The target is an ERCC4-type nuclease from Clostridium.

Target sequence: MRYKFTDKEMKKILDNMTVVVDSREQNNQHILDFFNKKKIPYKTVKNDFGDYTAMIPKDTIGQFTTDIYFDRDIAIERKNSIDEIAGNLKEDAARLKKELAHMNKYDIKYFFFVEDKDFHENLRNGNYRSQYDPFTLMQRIKKGIEAEYNTVIVPVDKKCMGSEIYYTLQAYVYNLFKHKGFILESEVDEVE

Starting minibinder sequence: EVVQYTFVEILSSSPARRKGRPAFRYEALLEDENGDQIEVVVPFPAPEPDDAAAKKFLNGARLE

Modelled complex:
């Protein structure tokens, strides 16, 4: 059974959809500047997973009697460079694996955005500061992130990061409310 | 087909988890304009029970 919304209700939901920014996210002013320029609502909270997700505020439509968070449905992780990814694979692998395993356990739609529009060329040619061998690093990314955790690293131009984050989240929420159905699907784990 | 329901009663409520987040599971009885009743299970996205909020959420629901 699925809750159905009118076109007017859908417009209210999408217009009020608020980007949830993890409080530990750093060096993201270019993203926040985009949100401010486009009058996109956002709020900063400590997220359990990822750097960006979405929420719908209480009272956006009459049936929404509480804030509705999508932090267990969709998450975006931002990496600033190949060097950050390389560092994660060398020095922080256990934490990265634990986070990715949780994403898969909860069937969270997970996006891995890297701020490098030439990511694949730079990776192939070793155009980064890390001493990681280019072929070895590429294999670790393909095997140890993309295949193992069923995700894809998405290259994004830094100037476009705010737009990519917002419209990725908006499209997910649109599809959830328009097609997949929201709230009245009986998919909860019982607590003993 | 989209049918509009009115809230009849809460049958049960219990603690639950949705994708590892605390939630509250409500079982509720709804009825349509003909008095035909259905039982629904709703994951209420809150860590604490709130029967009044759950009623407001369900009353007037348009379900497919």
């Amino acid at each position: 059974m699925r809750y159905k919304f009118t076109d007017k209700e859908m417009k209210k939901i999408l217009d009020n959809m608020t980007v949830v920014v993890d409080s530990r996210e750093q060096n993201n002013q270019h993203i926040l500047d985009f949100f401010n320029k486009k009058k996109i609502p956002y709020k900063t909270v400590k997220n359990d997973f990822g750097d960006y997700t979405a929420m719908i505020p209480k009272d956006t439509i009459g049936q929404f009697t509480t804030d509705i968070y999508f932090d267990r449905d969709i998450a975006i992780e931002r990496k600033n460079s190949i060097d950050e990814i390389a560092g994660n694979l060398k020095e922080d692998a256990a934490r990265l694996k634990k986070e990715l395993a949780h994403m898969n356990k909860y069937d969270i739609k997970y996006f891995f955005f890297v701020e490098d529009k030439d990511f694949h060329e730079n990776l192939r040619n070793g155009n980064y500061r890390s001493q990681y061998d280019p072929f070895t690093l590429m294999q670790r990314i393909k095997k140890g992130i993309e295949a193992e955790y069923n995700t894809v690293i998405v290259p994004v131009d830094k100037k476009c990061m705010g737009s990519e984050i917002y419209y990725t989240l908006q499209a997910y929420v649109y599809n959830l409310f328009k097609h997949k159905g929201f709230i009245l699907e009986s998919e909860v784990d019982e607590v003993e | 087909e989209v049918v509009q329901y009115t809230f009849v009663e809460i049958l049960s409520s219990s603690p639950a988890r949705r994708k590892g987040r605390p939630a509250f599971r409500y079982e509720a009885l709804l009825e349509d304009e003909n008095g035909d009743q259905i039982e629904v299970v709703v994951p209420f996205p809150a860590p604490e029970p709130d029967d009044a909020a759950a009623k407001k959420f369900l009353n007037g629901a348009r379900l497919e």

All structures and effects on binding described here are computed predictions, not laboratory measurements.

Q: With the starting binder as the reference, what follows from mutating glycine 20 to tyrosine, phenylalanine 57 to asparagine and arginine 62 to threonine?

A: The variant underperforms badly in silico and cannot be reliably placed on the target. In the reference, helical Phe57 rests against target Gln63 and Ile183. Losing that packing may matter, but this step cannot separate the mutations.

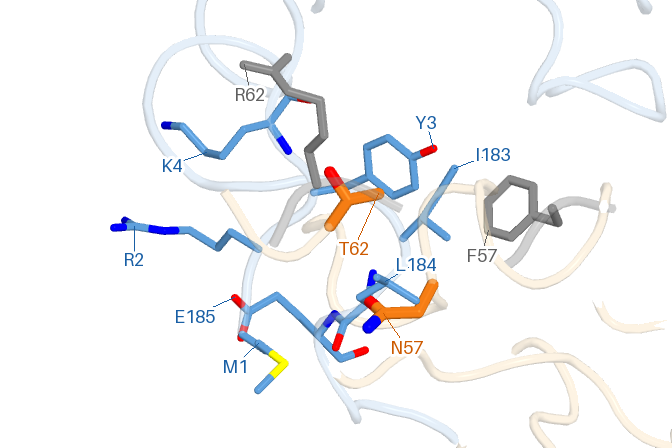
Arginine 62 to threonine and phenylalanine 57 to asparagine, overlaid on the reference pose, with old side chains gray, new ones orange and target residues, including Lys4 and Ile183, blue. Here and below, any dashes link polar atoms that lie close in one sampled model; the text counts only contacts that most of the models share.

Q: What about glycine 20 to leucine, arginine 21 to tyrosine, valine 42 to tryptophan and arginine 62 to tyrosine?

A: The predicted effect is strongly negative, leaving the binding mode uncertain. Binder Arg21 can no longer supply its salt bridge to target Asp71, though added bulk elsewhere could also be responsible.

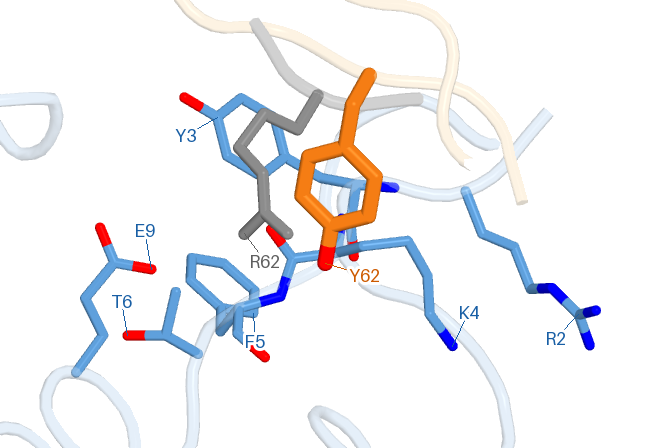
Arginine 62 to tyrosine, overlaid on the reference pose near target Lys4 and Glu9.

Q: How does the binder fare with proline 15 to isoleucine, lysine 19 to methionine, alanine 53 to methionine and glutamate 64 to leucine?

A: It underperforms by a wide margin, with no dependable pose. The reference has salt bridges from binder Lys19 to target Asp73 and from binder Glu64 to target Lys4, which nonpolar replacements cannot form.

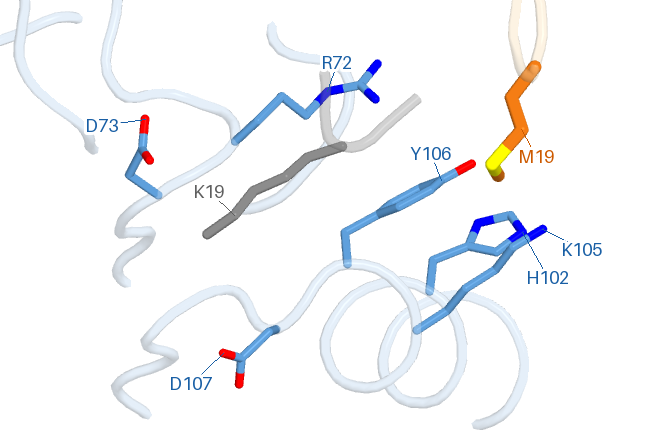
Lysine 19 to methionine, overlaid on the reference pose near target Arg72, Asp73 and Tyr106.

Q: What does glutamate 64 to tyrosine do at the binder's C-terminus?

A: It outperforms in silico and becomes the reference. Tyr64 keeps the backbone hydrogen bond with target Arg2 and trades the Lys4 salt bridge for broader packing across target Arg2, Tyr3 and Lys4. Binder Arg62 also gains a salt bridge with target Glu9. The ring's surface apparently outweighs the lost charge.

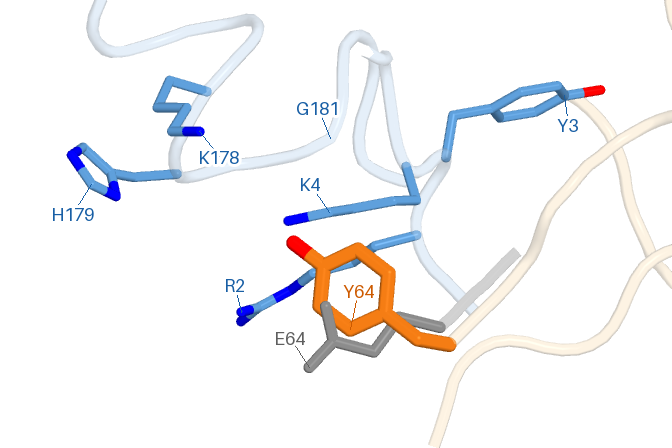
Glutamate 64 to tyrosine beside target Arg2, Tyr3 and Lys4.

Q: What comes of valine 3 to threonine, threonine 6 to glutamate and tyrosine 64 to glutamate?

A: The predicted effect is negative. Binder positions 3 and 6 make no lasting target contact either way. Glu64 forms salt bridges with target Arg2 and Lys4 but packs only against Lys4, and binder Arg62 loses target Glu9. This again suggests that coverage matters more than charge at position 64.

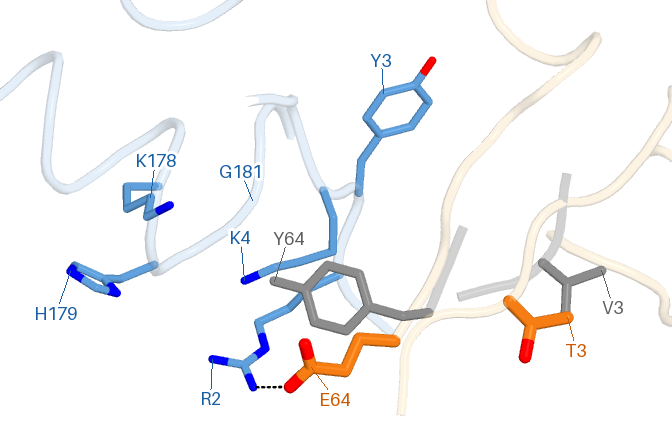
Tyrosine 64 to glutamate and valine 3 to threonine, with target Arg2, Tyr3 and Lys4.

Q: Does arginine 17 to valine, in the first strand, make a difference?

A: Predicted performance is about level, so the reference stays. Contact with target Val191 goes, but the hydrogen bond with target Asp189 survives, as it uses only backbone atoms.

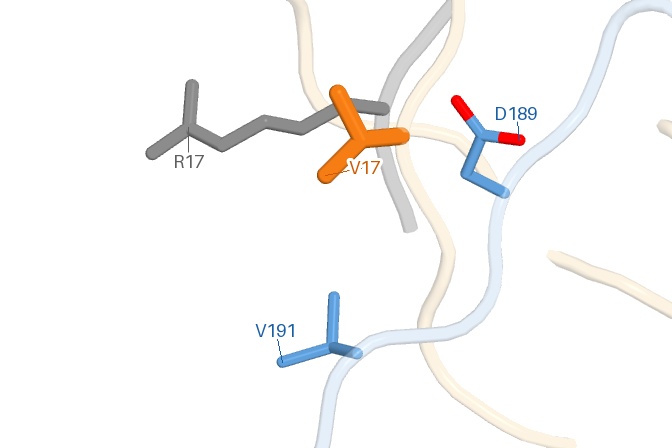
Arginine 17 to valine beside target Asp189 and Val191.

Q: And its neighbor, arginine 18 to tyrosine?

A: This underperforms severely in silico, and no convincing complex emerges. Binder Arg18 bridges target Asp73 and Glu187, an acidic pair that a neutral ring probably cannot satisfy.

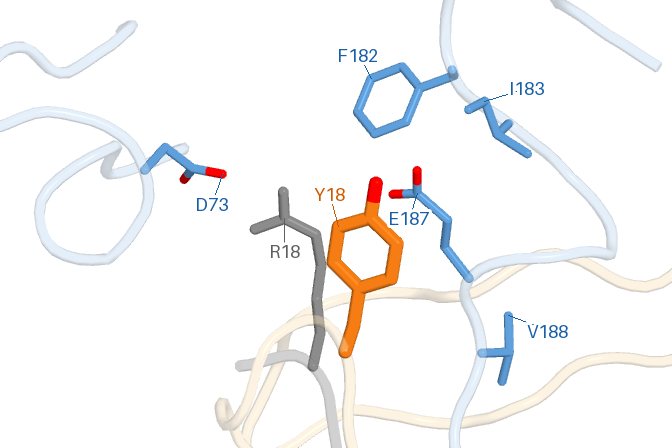
Arginine 18 to tyrosine near target Asp73 and Glu187.

Q: How does arginine 17 to asparagine compare?

A: The predicted effect is roughly neutral, and the mutation is not kept. Like valine, Asn17 preserves the backbone bond with target Asp189, suggesting that this side chain is secondary.

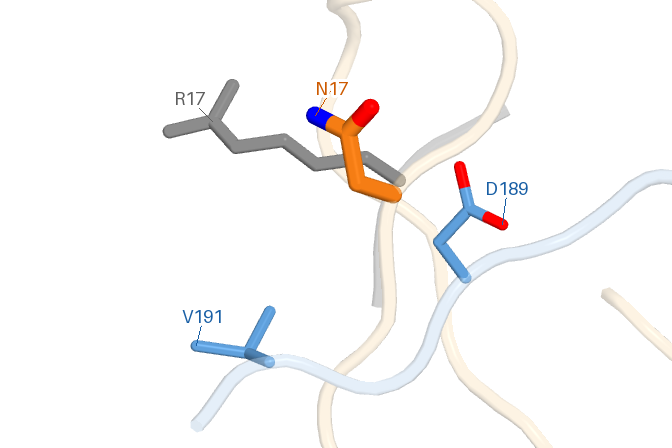
Arginine 17 to asparagine beside target Asp189 and Val191.

Q: What if a step combines alanine 16 to tyrosine, arginine 17 to valine and arginine 18 to histidine?

A: The variant greatly underperforms in silico, its placement unresolved. Val17 is tolerated alone, so suspicion falls on its neighbors. Histidine, shorter and mostly uncharged, is unlikely to replace arginine between target Asp73 and Glu187.

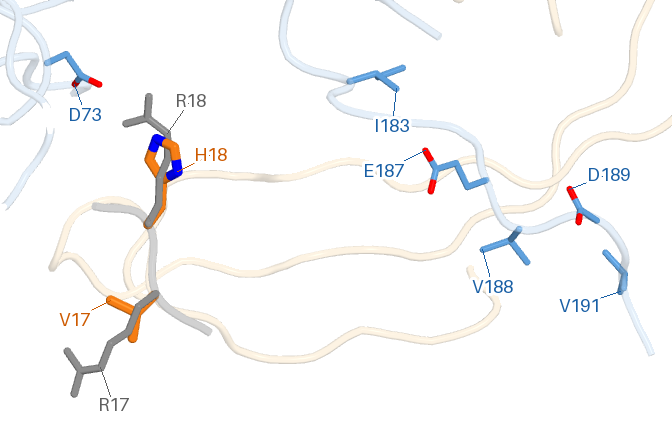
Arginine 18 to histidine and arginine 17 to valine near target Asp73, Glu187 and Asp189.

Q: What does alanine 16 to leucine do alone?

A: Its predicted effect is negative. Ala16 skims target residues Val188 to Val191, whereas Leu16 grazes only Val191. Some contacts appear elsewhere, but packing against target Glu187 and Thr65 is lost, so the larger side chain may shift the binder.

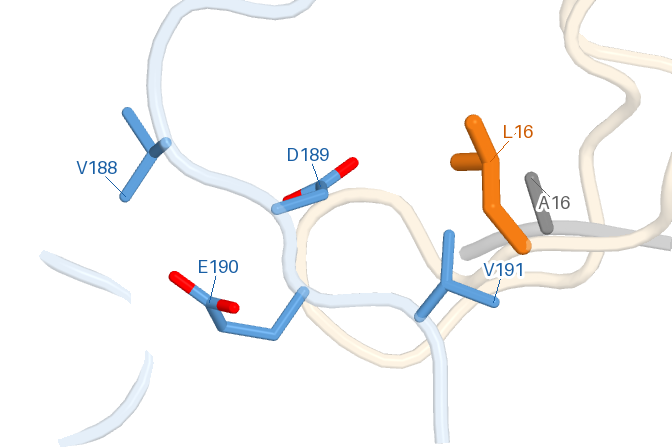
Alanine 16 to leucine beside target Val188 through Val191.

Q: What results from arginine 17 to tyrosine, leucine 58 to isoleucine and tyrosine 64 to histidine?

A: The design underperforms heavily, without a trustworthy modelled pose. Histidine may cover target Arg2 through Lys4 less well, and β-branched Ile58 may strain the binder's helix, but neither is tested alone.

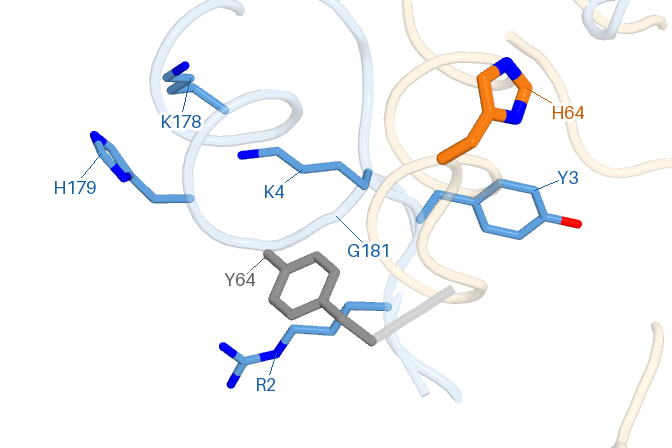
Tyrosine 64 to histidine, overlaid on the reference pose near target Arg2, Tyr3 and Lys4.

Q: How about tyrosine 5 to isoleucine, arginine 17 to glutamine, phenylalanine 57 to aspartate and leucine 58 to alanine?

A: The predicted effect is sharply negative, and the complex is ill defined. In the reference, binder Phe57 lies against target Tyr3, Gln63 and Phe64. Putting a charge in this largely aromatic patch is one plausible cause.

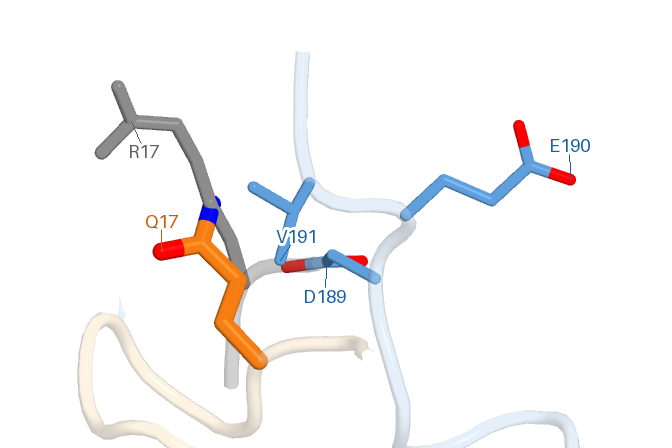
Arginine 17 to glutamine near target Asp189, Glu190 and Val191.

Q: What follows from valine 2 to tryptophan, alanine 53 to aspartate, lysine 56 to asparagine and leucine 63 to isoleucine?

A: The combination outperforms in silico and is carried forward. On the helix, Asp53 hydrogen-bonds to target Thr65, while the Asn56 amide reaches the backbone of target Gly62 and Gln63. Trp2 still meets target Lys4, and Ile63 still meets target Met1 and Tyr3. The new polar bonds may help, though no mutation can be singled out.

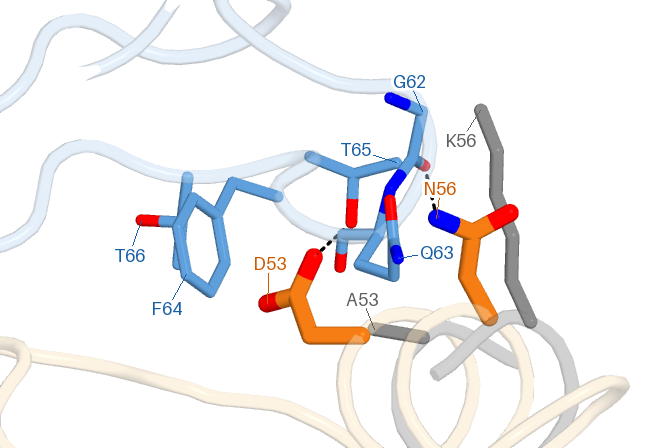
Lysine 56 to asparagine and alanine 53 to aspartate beside target Gly62 through Thr66.

Q: How do arginine 17 to valine, arginine 25 to tyrosine and aspartate 53 to alanine fare together?

A: Their predicted effect is positive, giving a new reference. Tyr25 exchanges a salt bridge with target Glu185 for packing against target Glu190, and Val17 retains its backbone pairing. Ala53 gives up the bond to target Thr65, which thus seems dispensable, while binder Phe57 gains a backbone hydrogen bond to target Gln63.

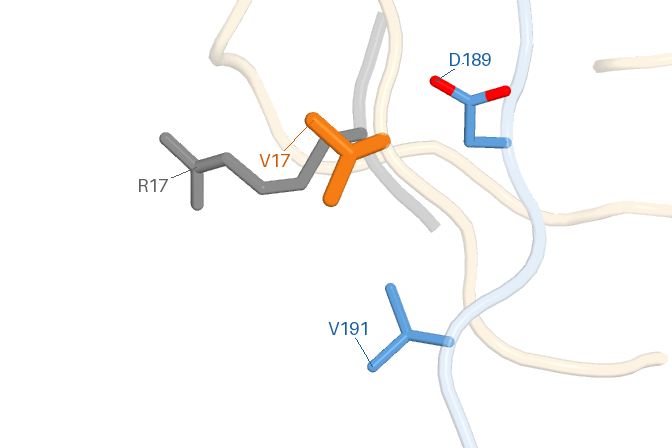
Arginine 17 to valine with target Asp189 and Val191.

Q: What about serine 14 to threonine, valine 17 to arginine, asparagine 56 to lysine and isoleucine 63 to phenylalanine?

A: This set underperforms in silico. Thr14 lacks serine's hydrogen bond to target Glu190, binder Tyr25 leaves that same residue, and binder Pro15 loses its backbone bond with target Val191. A looser hold on the target's tail may be the cost.

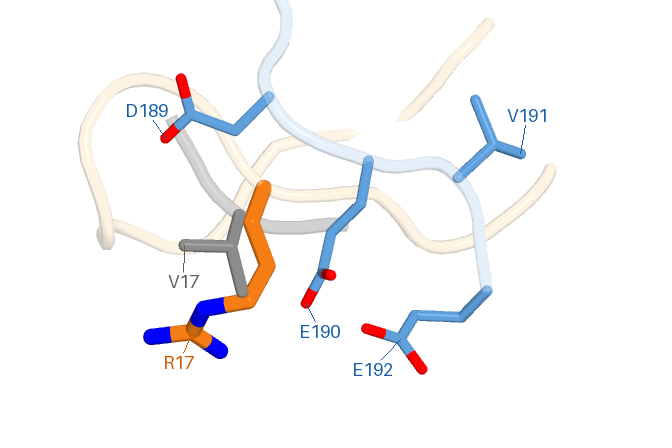
Valine 17 to arginine near target Asp189 through Glu192.

Q: What happens with isoleucine 63 to leucine, in the fourth strand?

A: The predicted effect is large and negative. Both isomers sit against target Met1 and Tyr3, so the contacts do not explain it. Isoleucine's greater preference for strands is one possibility.

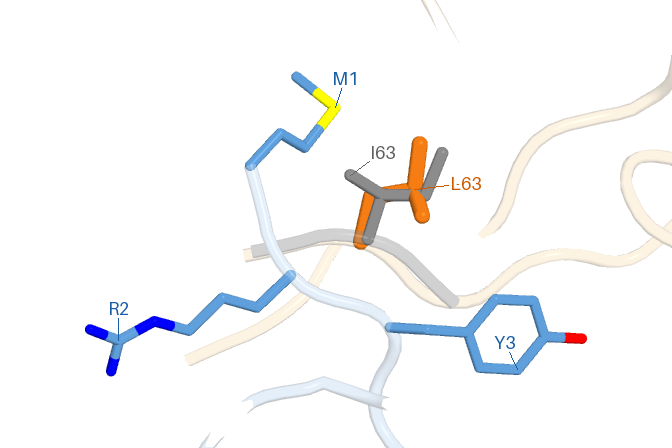
Isoleucine 63 to leucine beside target Met1, Arg2 and Tyr3.

Q: And alanine 54 to valine, in the helix?

A: It outperforms in silico and is kept. Neither residue has a persistent target contact. Binder Asn56 regains a hydrogen bond to the backbone of target Gly62, so the benefit may be indirect, perhaps through how the helix sits.

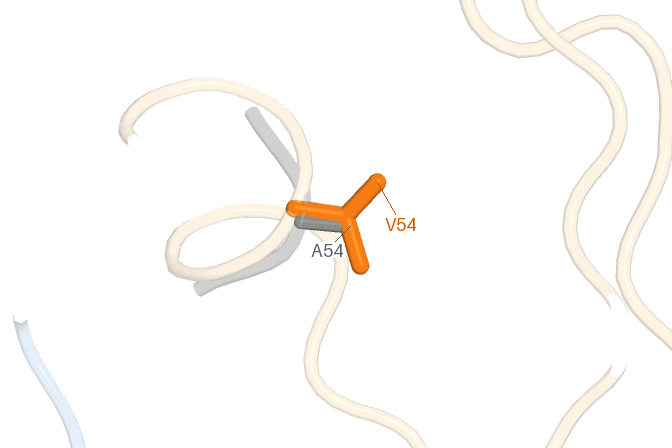
Alanine 54 to valine, with no target residue close enough to draw.

Q: What does lysine 19 to methionine do by itself?

A: It underperforms drastically in silico, with no reliable placement. From its loop, Lys19 lies against target Arg72 and Tyr106 and hydrogen-bonds to the backbone of target Tyr106 and Asp107. Methionine has similar reach but no amino group to donate those bonds, which probably explains the loss.

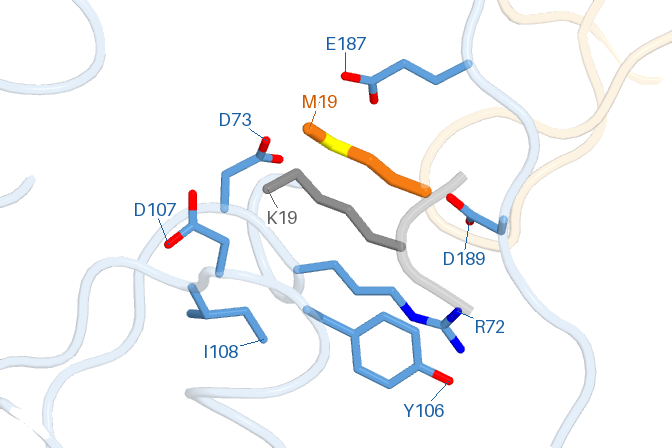
Lysine 19 to methionine near target Arg72, Tyr106 and Asp107.

The best design is the reference that adds Val54, and it far outperforms the start in silico. It also carries Trp2, Val17, Tyr25, Asn56, Ile63 and Tyr64.

Final sequence: EWVQYTFVEILSSSPAVRKGRPAFYYEALLEDENGDQIEVVVPFPAPEPDDAAVKNFLNGARIY

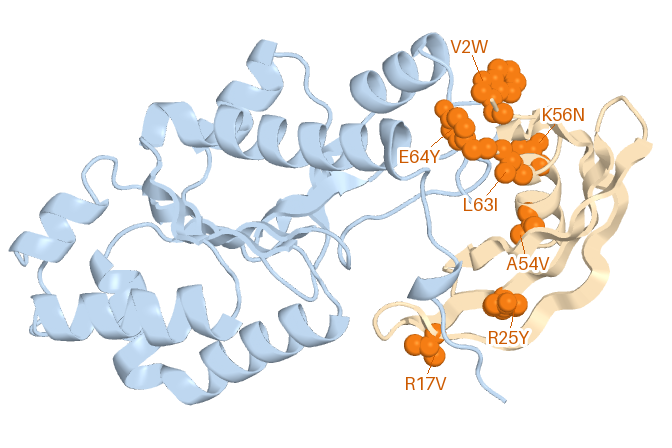
The final complex, with the target pale blue, the binder pale orange and side chains that differ from the start as orange spheres.

The predictions favor a binder that pairs its backbone with both ends of the target. At the target's N-terminus, binder positions 62 and 64 make those bonds, with isoleucine preferred at 63 and tyrosine at 64. At the target's C-terminus, binder positions 15 and 17 do so, supported by Ser14 and Tyr25. Position 17 accepts arginine, valine or asparagine, while 16 does better with alanine than leucine.

Elsewhere, the predictions favor basic side chains: Arg18 for target Asp73 and Glu187, and Lys19 for the target backbone at Tyr106 and Asp107. Valine is preferred to alanine at binder position 54. Combined mutations give less certain support to Arg21 facing target Asp48 and Asp71, Asn56 beside target Gly62, and Phe57 among target Tyr3, Phe64 and Phe182. The changes to avoid, by these predictions, are uncharged replacements at binder positions 18 and 19, leucine at 16 or 63, and probably small polar residues at 57.